The surface that the binder covered, on an Arm DNA-binding domain-containing protein from Bacteroidales, was made of β-strands and their adjoining loops. It was rich in lysine and arginine, with a tyrosine, a histidine and several aliphatic side chains lying among the positive charges. All structures here were modelled, and every gain, loss or tie in binding was computed rather than measured.

The target sequence: MKATVSVICYKHKVLANGESPLMVRIAKDGKRTMKSLGISVNPTYWDFAKNQPKGNCPNRNLIKQVILKTEIRKG

The starting binder, a helical miniprotein of 94 residues: DPYEKYKNEIIDMFRDVGVSPKILKQIEKEINKLFRKVKKLSKKGDKKKIEKEMKKFVKNMKKILAKQKGLSADQAEQADFLMYEVLHFIDEQQ

Here is the predicted structure of the unmutated complex.
Amino acid sequence: MKATVSVICYKHKVLANGESPLMVRIAKDGKRTMKSLGISVNPTYWDFAKNQPKGNCPNRNLIKQVILKTEIRKG
Amino acid sequence: DPYEKYKNEIIDMFRDVGVSPKILKQIEKEINKLFRKVKKLSKKGDKKKIEKEMKKFVKNMKKILAKQKGLSADQAEQADFLMYEVLHFIDEQQ
Repeated sequence: MKATVSVICYKHKVLANGESPLMVRIAKDGKRTMKSLGISVNPTYWDFAKNQPKGNCPNRNLIKQVILKTEIRKG
Repeated sequence: DPYEKYKNEIIDMFRDVGVSPKILKQIEKEINKLFRKVKKLSKKGDKKKIEKEMKKFVKNMKKILAKQKGLSADQAEQADFLMYEVLHFIDEQQ
């Protein structure tokens, strides 16, 4: 049970709606697995230093709750 | 050198996805080329040219990955994610 779970934004991957996907990075035993979180954000609303939505991000609270559940449940 | 260590890890991940040795060599060549250029451009602080090289990398990698046959939809998706993970790593180094 020594997996590290992070939510990150792939700003260089641009979806049809112009947003970038949020990804789950699962690191365990020197291996990484990437999964789509199933949601996207405009990168201008993403804080890349904190890996959190900025204060003015649409649906910020929902996104924060999804991040929290994802990182706690898997880590 | 964090770039060299990371390259070895990402190549192992592409191999685990199911990418053939022939295609792996092409992927490694593209990653080496990108990392060499990014290291040089980072010393100059030329973020615009780094972005340009990142776009070239995506274009070339899509062509290389299209040559790989026999991947399931999940494996192809993982290979696509790994391509963008390389770019994310570069951003983390800046």

The binder's fourth helix supplied most of the starting interface. It ran from the target's Met34 and Lys35, past Met23 and Arg25, to the loop holding Tyr10, Lys11, His12 and Lys13. The binder's first helix reached the target's Lys31 and Arg32, and its third helix met His12. Each mutant carried a single swap and was compared with the template, meaning the best design up to that point, which at first was the starting binder.

Tyr84→Arg, in the binder's fourth helix, sent computed binding sharply down. The tyrosine had rested against Tyr10, His12 and Lys13 of the target loop. With arginine there, the model could not place the binder with any confidence, so no new contacts could be read. The swap removed a broad aromatic face and brought a positive charge toward an already basic loop, and either change could have contributed.

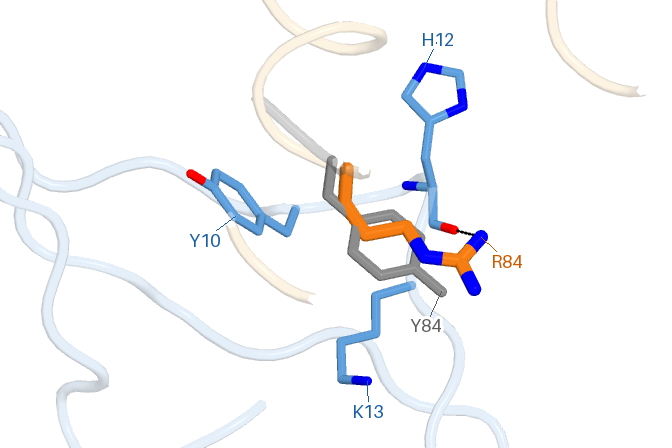
Tyr84→Arg beside the target's Tyr10, His12 and Lys13, with the old side chain in gray, the new one in orange and target residues in blue. Only one of the repeated predictions is pictured each time, with dashes for its possible hydrogen bonds; some don't hold up in repeat predictions, and the text doesn't count them.

The Gln78→Leu mutant came out behind in the prediction. The glutamine, earlier in the same helix, had formed a hydrogen bond with the backbone of the target's Met34. Leucine could only lean against that residue. New contacts appeared elsewhere, between the binder's Met13 and the target's Met34 and between the binder's Phe81 and the target's Tyr10 and Lys13, but they did not make up the difference. A strand's exposed backbone needs polar partners when it is covered, which probably made the amide more useful than added hydrophobic surface.

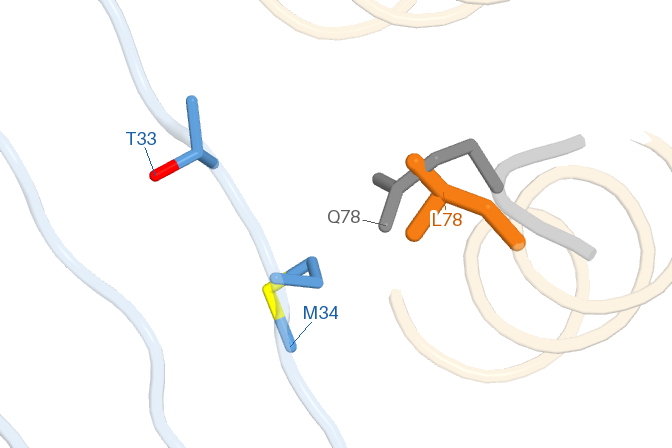
Gln78→Leu, shown with Thr33 and Met34 of the target.

With Glu92→Lys, the binder was predicted to bind more weakly. Near the end of the fourth helix, the glutamate had made a salt bridge with the target's Arg25. Lysine put a positive charge close to that same arginine. An attraction had thus become a likely repulsion, although this mutant could not separate the cost of losing the bridge from the cost of adding the opposite charge.

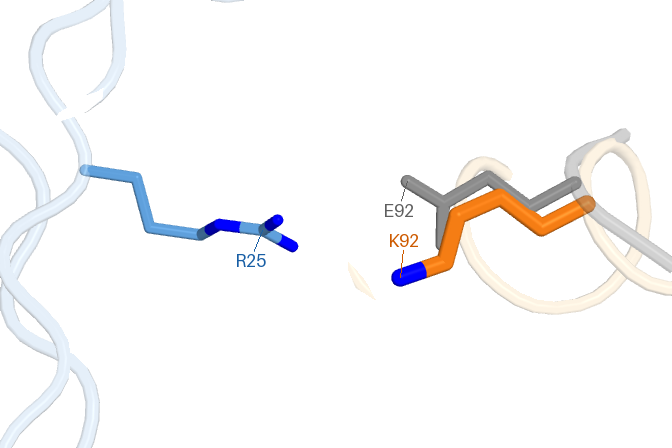
Glu92→Lys and the target's Arg25.

Lys44→Ala left computed binding about where it was. This position in the binder's second helix had no lasting contact with the target as either lysine or alanine. Removing a positive charge might be expected to help against a basic partner, but this one apparently lay too far away to matter.

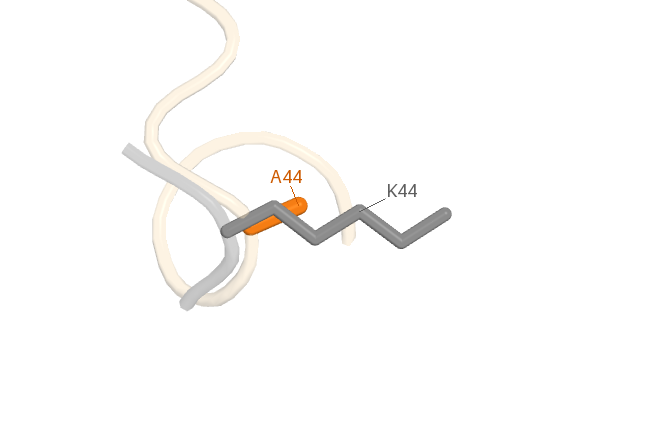
Lys44→Ala, with no target residue near enough to be drawn.

Phe81→Tyr came out level with the template in the prediction. The phenylalanine, in the fourth helix, had lain against the target's Met23, Met34 and Lys35. Tyrosine stayed on both methionines and met the target's Tyr10 in place of Lys35. Flexible methionine side chains mould well to aromatic rings, and keeping that pairing seemed to be enough. The added hydroxyl brought no evident benefit, so the template kept phenylalanine.

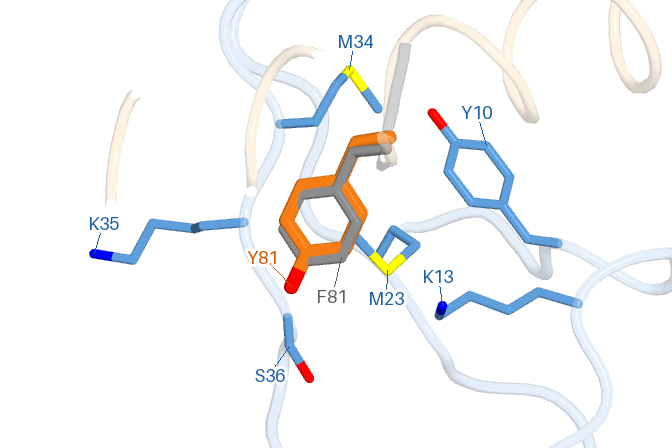
Phe81→Tyr among the target's Tyr10, Lys13, Met23, Met34, Lys35 and Ser36.

Predicted binding was also little changed by Asp16→Ser. The aspartate in the first helix had formed a salt bridge with the target's Lys31, whereas serine found no regular partner. A salt bridge open to water often contributes little, because both charges are well solvated when apart. That may have been the case here, and it showed that a contact visible in a model need not be one the design depends on.

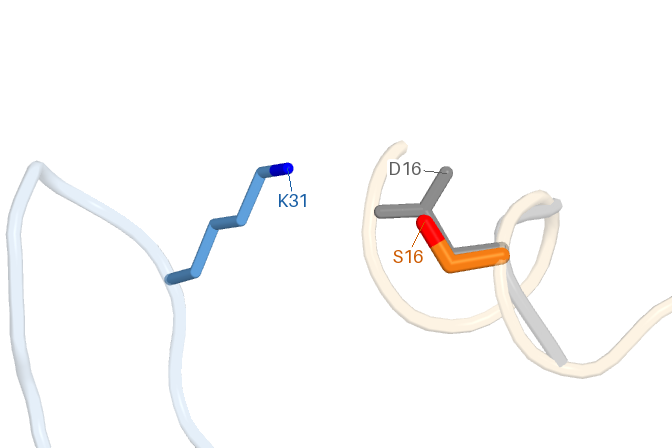
Asp16→Ser next to the target's Lys31.

The Glu51→Ala mutant neither gained nor lost appreciably in computed binding. The glutamate, in the third helix, had only grazed the target's His12, and alanine made no consistent contact. So marginal an interaction presumably had little to give up.

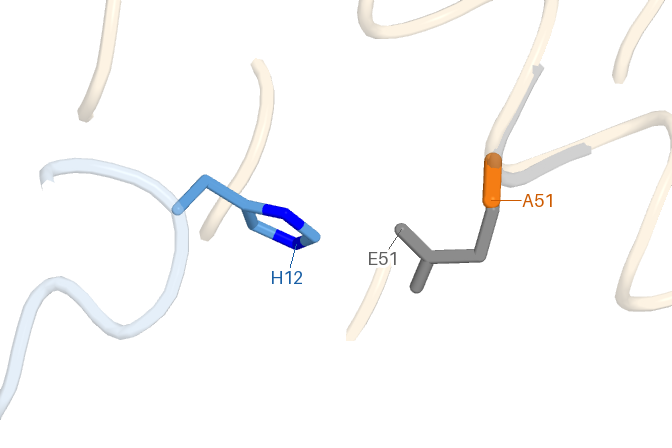
Glu51→Ala with His12 of the target.

Computed binding went down with Asp91→Glu. In the fourth helix, the aspartate had formed a salt bridge with the target's Lys11 while lying against His12 and hydrogen bonding to it. Glutamate kept all of these interactions and also pressed against Lys11, so the contacts did not explain the loss. One possibility was that the longer, more flexible side chain reached the same partners at a greater cost in strain or lost freedom.

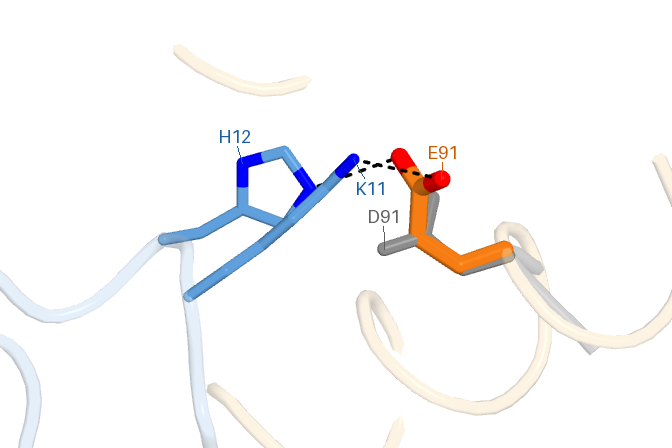
Asp91→Glu beside the target's Lys11 and His12.

Met54→Leu was predicted to bind about as tightly as the template. Both side chains reached from the third helix to rest against the target's His12. The histidine ring seemed content with a medium-sized hydrophobic neighbour, whether straight or branched, and the methionine stayed.

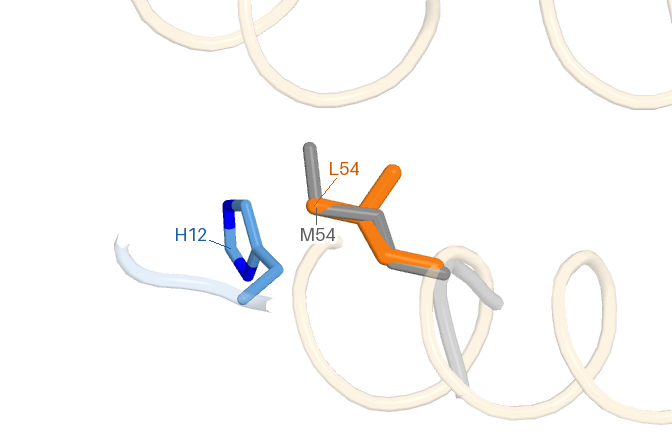
Met54→Leu and the target's His12.

Tyr84→Ser came out far behind in the prediction. Where the binder's tyrosine had spanned the target's Tyr10, His12 and Lys13, serine reached only Tyr10. The binder's Phe81 picked up contacts with the target's Tyr10 and Lys13, and its Glu85 settled against Tyr10, without repairing the damage. Since small, neutral serine and long, positive arginine both fared badly, the simplest inference was that this loop needed the broad ring itself, and that charge alone could not account for both results.

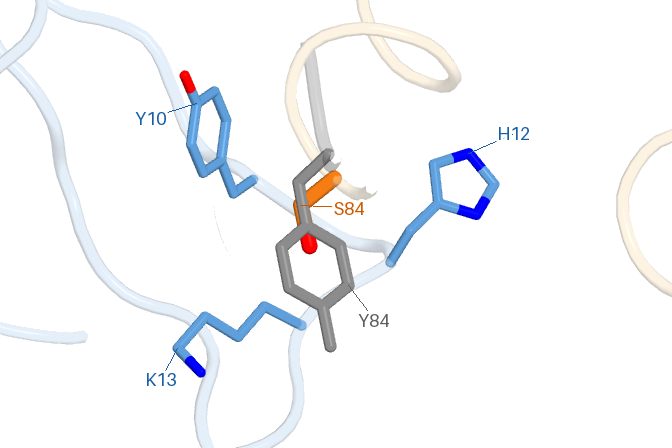
Tyr84→Ser facing the target's Tyr10, His12 and Lys13.

Met13→Asn, in the binder's first helix, sent computed binding sharply up. Methionine had simply lain along the target's Arg32. Asparagine kept that contact and added hydrogen bonds to Arg32 and to the backbone of the target's Gly30. A short amide can both donate and accept hydrogen bonds, which plausibly suited this polar spot where a loop ran into a strand.

The surroundings shifted too. The binder's Tyr6 gained a hydrogen bond to the target's Arg32, its Ile10 came against the same arginine, and its Phe81 met the target's Tyr10. Meanwhile the binder's His88 left Tyr10, and its Glu92 lost the salt bridge to the target's Arg25, which was therefore dispensable in this arrangement. The gain may have reflected this wider resettling as well as the new bonds. This mutant became the template.

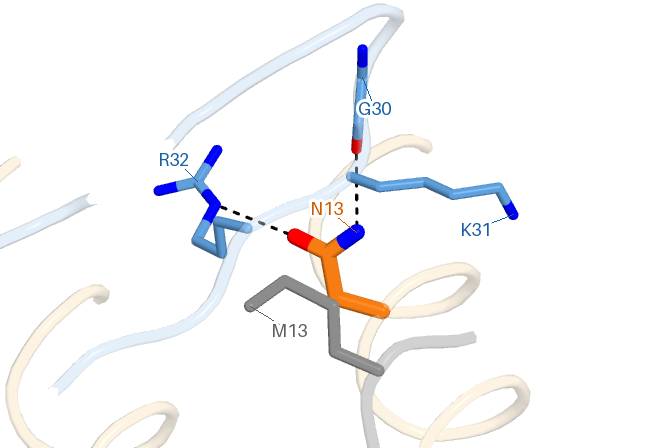
Met13→Asn with Gly30, Lys31 and Arg32 of the target.

Asn13→Tyr, made on that template, was predicted to bind much more weakly. The ring lay against the target's Lys31 and Arg32, but the asparagine's hydrogen bonds to Gly30 and Arg32 were gone. The binder's Tyr6 also lost its hydrogen bond to Arg32, and its Glu9 lost both its contact with Gly30 and its salt bridge to Arg32. The bulky ring probably kept the first helix from sitting closely. Methionine and tyrosine both offered surface contact without the amide's bonds, and both trailed asparagine by a wide margin.

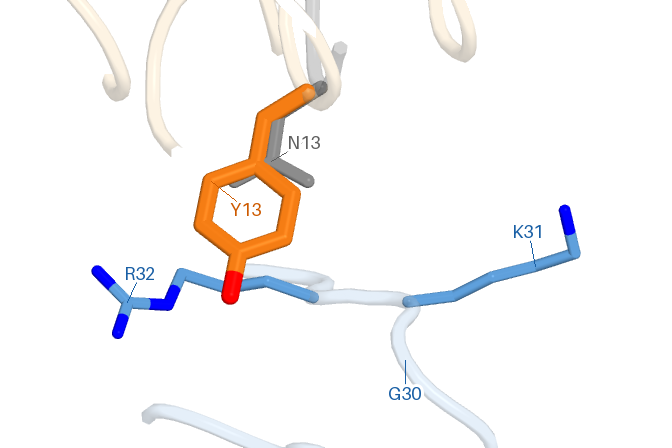
Asn13→Tyr against the target's Gly30, Lys31 and Arg32.

Glu85→Leu caused a large drop in computed binding. From the fourth helix, the glutamate had formed salt bridges with the target's Arg25 and Arg32, hydrogen bonded to Tyr10, and fitted against Tyr10, Arg32 and Met34. The leucine mutant yielded no trustworthy model of the complex. Leucine could supply neither the charge nor the hydrogen bond, so it likely left the arginines without a counter-charge in the middle of the interface.

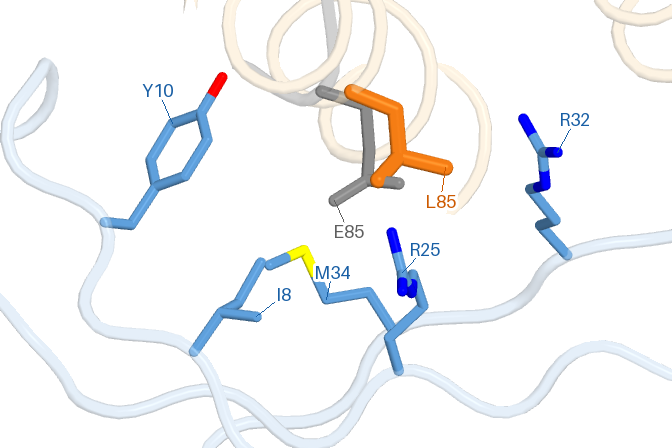
Glu85→Leu surrounded by the target's Ile8, Tyr10, Arg25, Arg32 and Met34.

Glu28→Asp made no real difference in the prediction. Neither acid, at this site in the binder's second helix, was in sustained contact with the target. The swap preserved the charge and shortened a side chain that had no partner across the interface to lose.

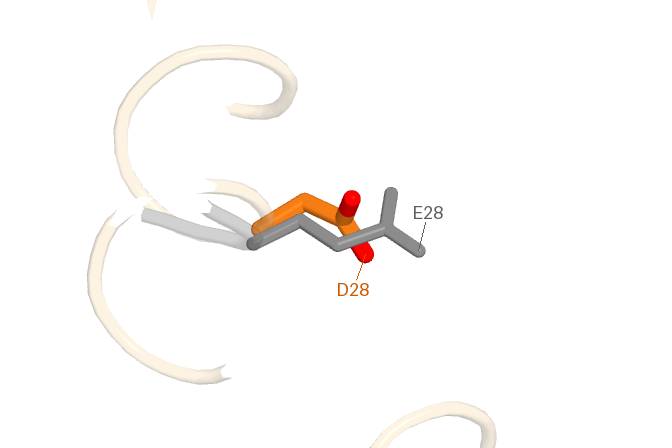
Glu28→Asp, where no target residue lies close enough to be shown.

The Tyr6→Phe mutant came out ahead in the prediction. The tyrosine in the first helix had been hydrogen bonded to the target's Arg32, which phenylalanine only brushed. At the same time, the binder's Asn13 gave up its earlier hydrogen bond and close contact with Arg32 and bonded to that residue's backbone instead. Removing the hydroxyl may have let the helix settle so that the asparagine could engage the main chain at both Gly30 and Arg32. The benefit thus seemed indirect, and it was seen only with Asn13 present. The template now carried Tyr6→Phe/Met13→Asn.

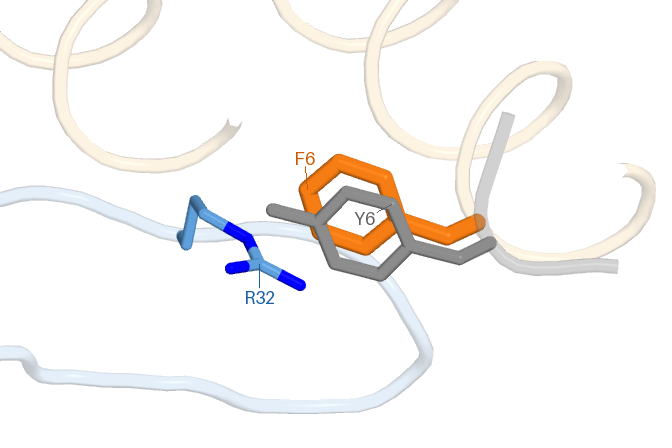
Tyr6→Phe near the target's Arg32.

Computed binding held steady with Ile90→Val. Although this position belonged to the fourth helix, neither residue kept up any contact with the target. Trimming one carbon was apparently tolerated, in contrast to adding one at the binder's neighbouring Asp91, which faced the target loop.

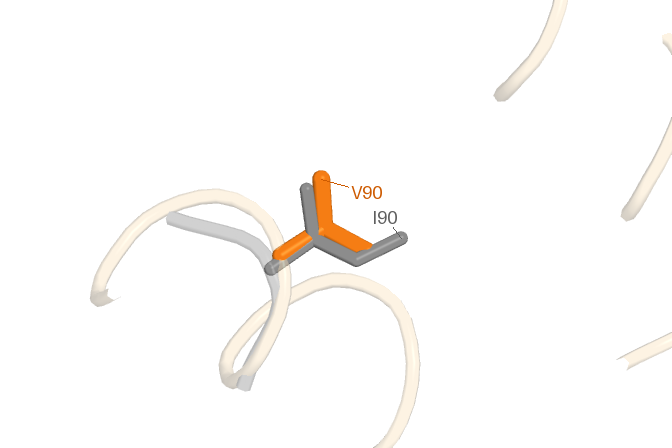
Ile90→Val, with no target residue within drawing range.

Asp80→Glu was roughly a tie in the prediction. Both acids reached from the fourth helix to form a salt bridge with the target's Lys13. The long, flexible lysine could probably accommodate either length. The same swap had been costly at the binder's position 91, so how conservative it was depended on the site.

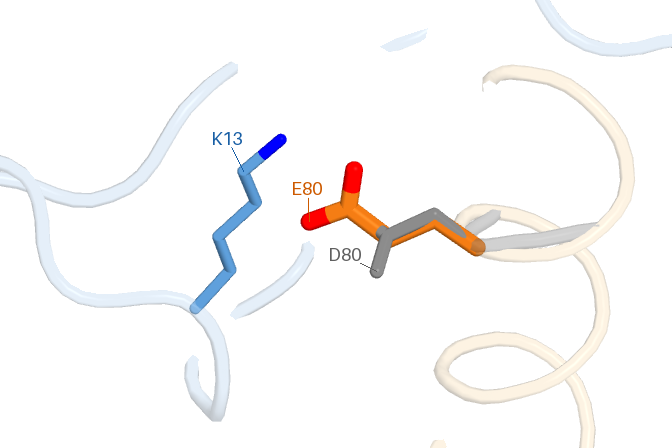
Asp80→Glu alongside the target's Lys13.

Asp74→Lys left predicted binding essentially unchanged. Neither residue, near the start of the fourth helix, held a contact with the target. Reversing a charge here had none of the effect seen at the binder's position 92, presumably because no target arginine or lysine stood close by.

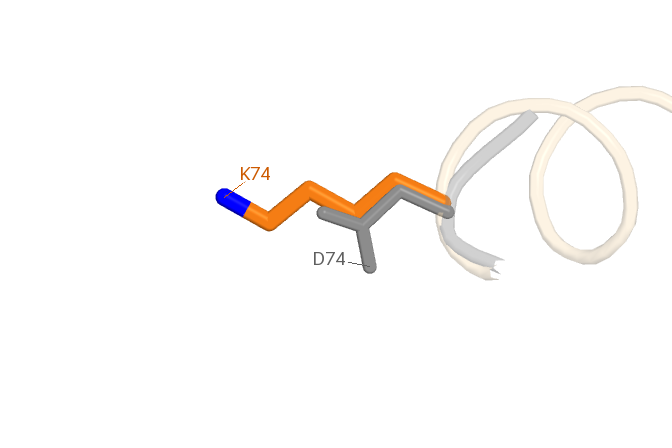
Asp74→Lys, with no target residue close enough to appear.

The best design overall was Tyr6→Phe/Met13→Asn. It was predicted to bind much more tightly than the starting binder, and its interface was modelled with confidence. Both swaps lay in the first helix, while the fourth helix kept its original sequence.

The final sequence: DPYEKFKNEIIDNFRDVGVSPKILKQIEKEINKLFRKVKKLSKKGDKKKIEKEMKKFVKNMKKILAKQKGLSADQAEQADFLMYEVLHFIDEQQ

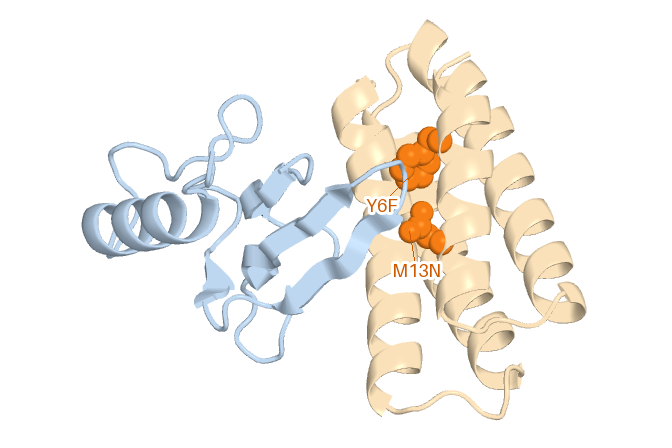
The whole final complex, with the target in pale blue, the binder in pale orange and the side chains that differ from the start as orange spheres.

The predictions favored a binder anchored by an aromatic ring at position 84, spread over the target's Tyr10, His12 and Lys13, and by glutamate at position 85, paired with the target's Arg25 and Arg32. They also favored amides facing the target's exposed backbone: asparagine at binder position 13 for Gly30 and Arg32, and glutamine at 78 for Met34. Alongside that asparagine, phenylalanine was preferred to tyrosine at binder position 6. At 91, the short aspartate suited the target's His12 loop better than glutamate.

There was more latitude at binder position 81, where either phenylalanine or tyrosine covered the target's methionines, at 54, which took methionine or leucine, and at 80, which took either acid. The swaps at binder positions 16, 28, 44, 51, 74 and 90 offered no predicted gain. What the predictions advised against was losing the ring at 84 or the acid at 85, putting bulky or hydrophobic side chains in place of the backbone-binding amides, and bringing a positive charge close to the target's Arg25.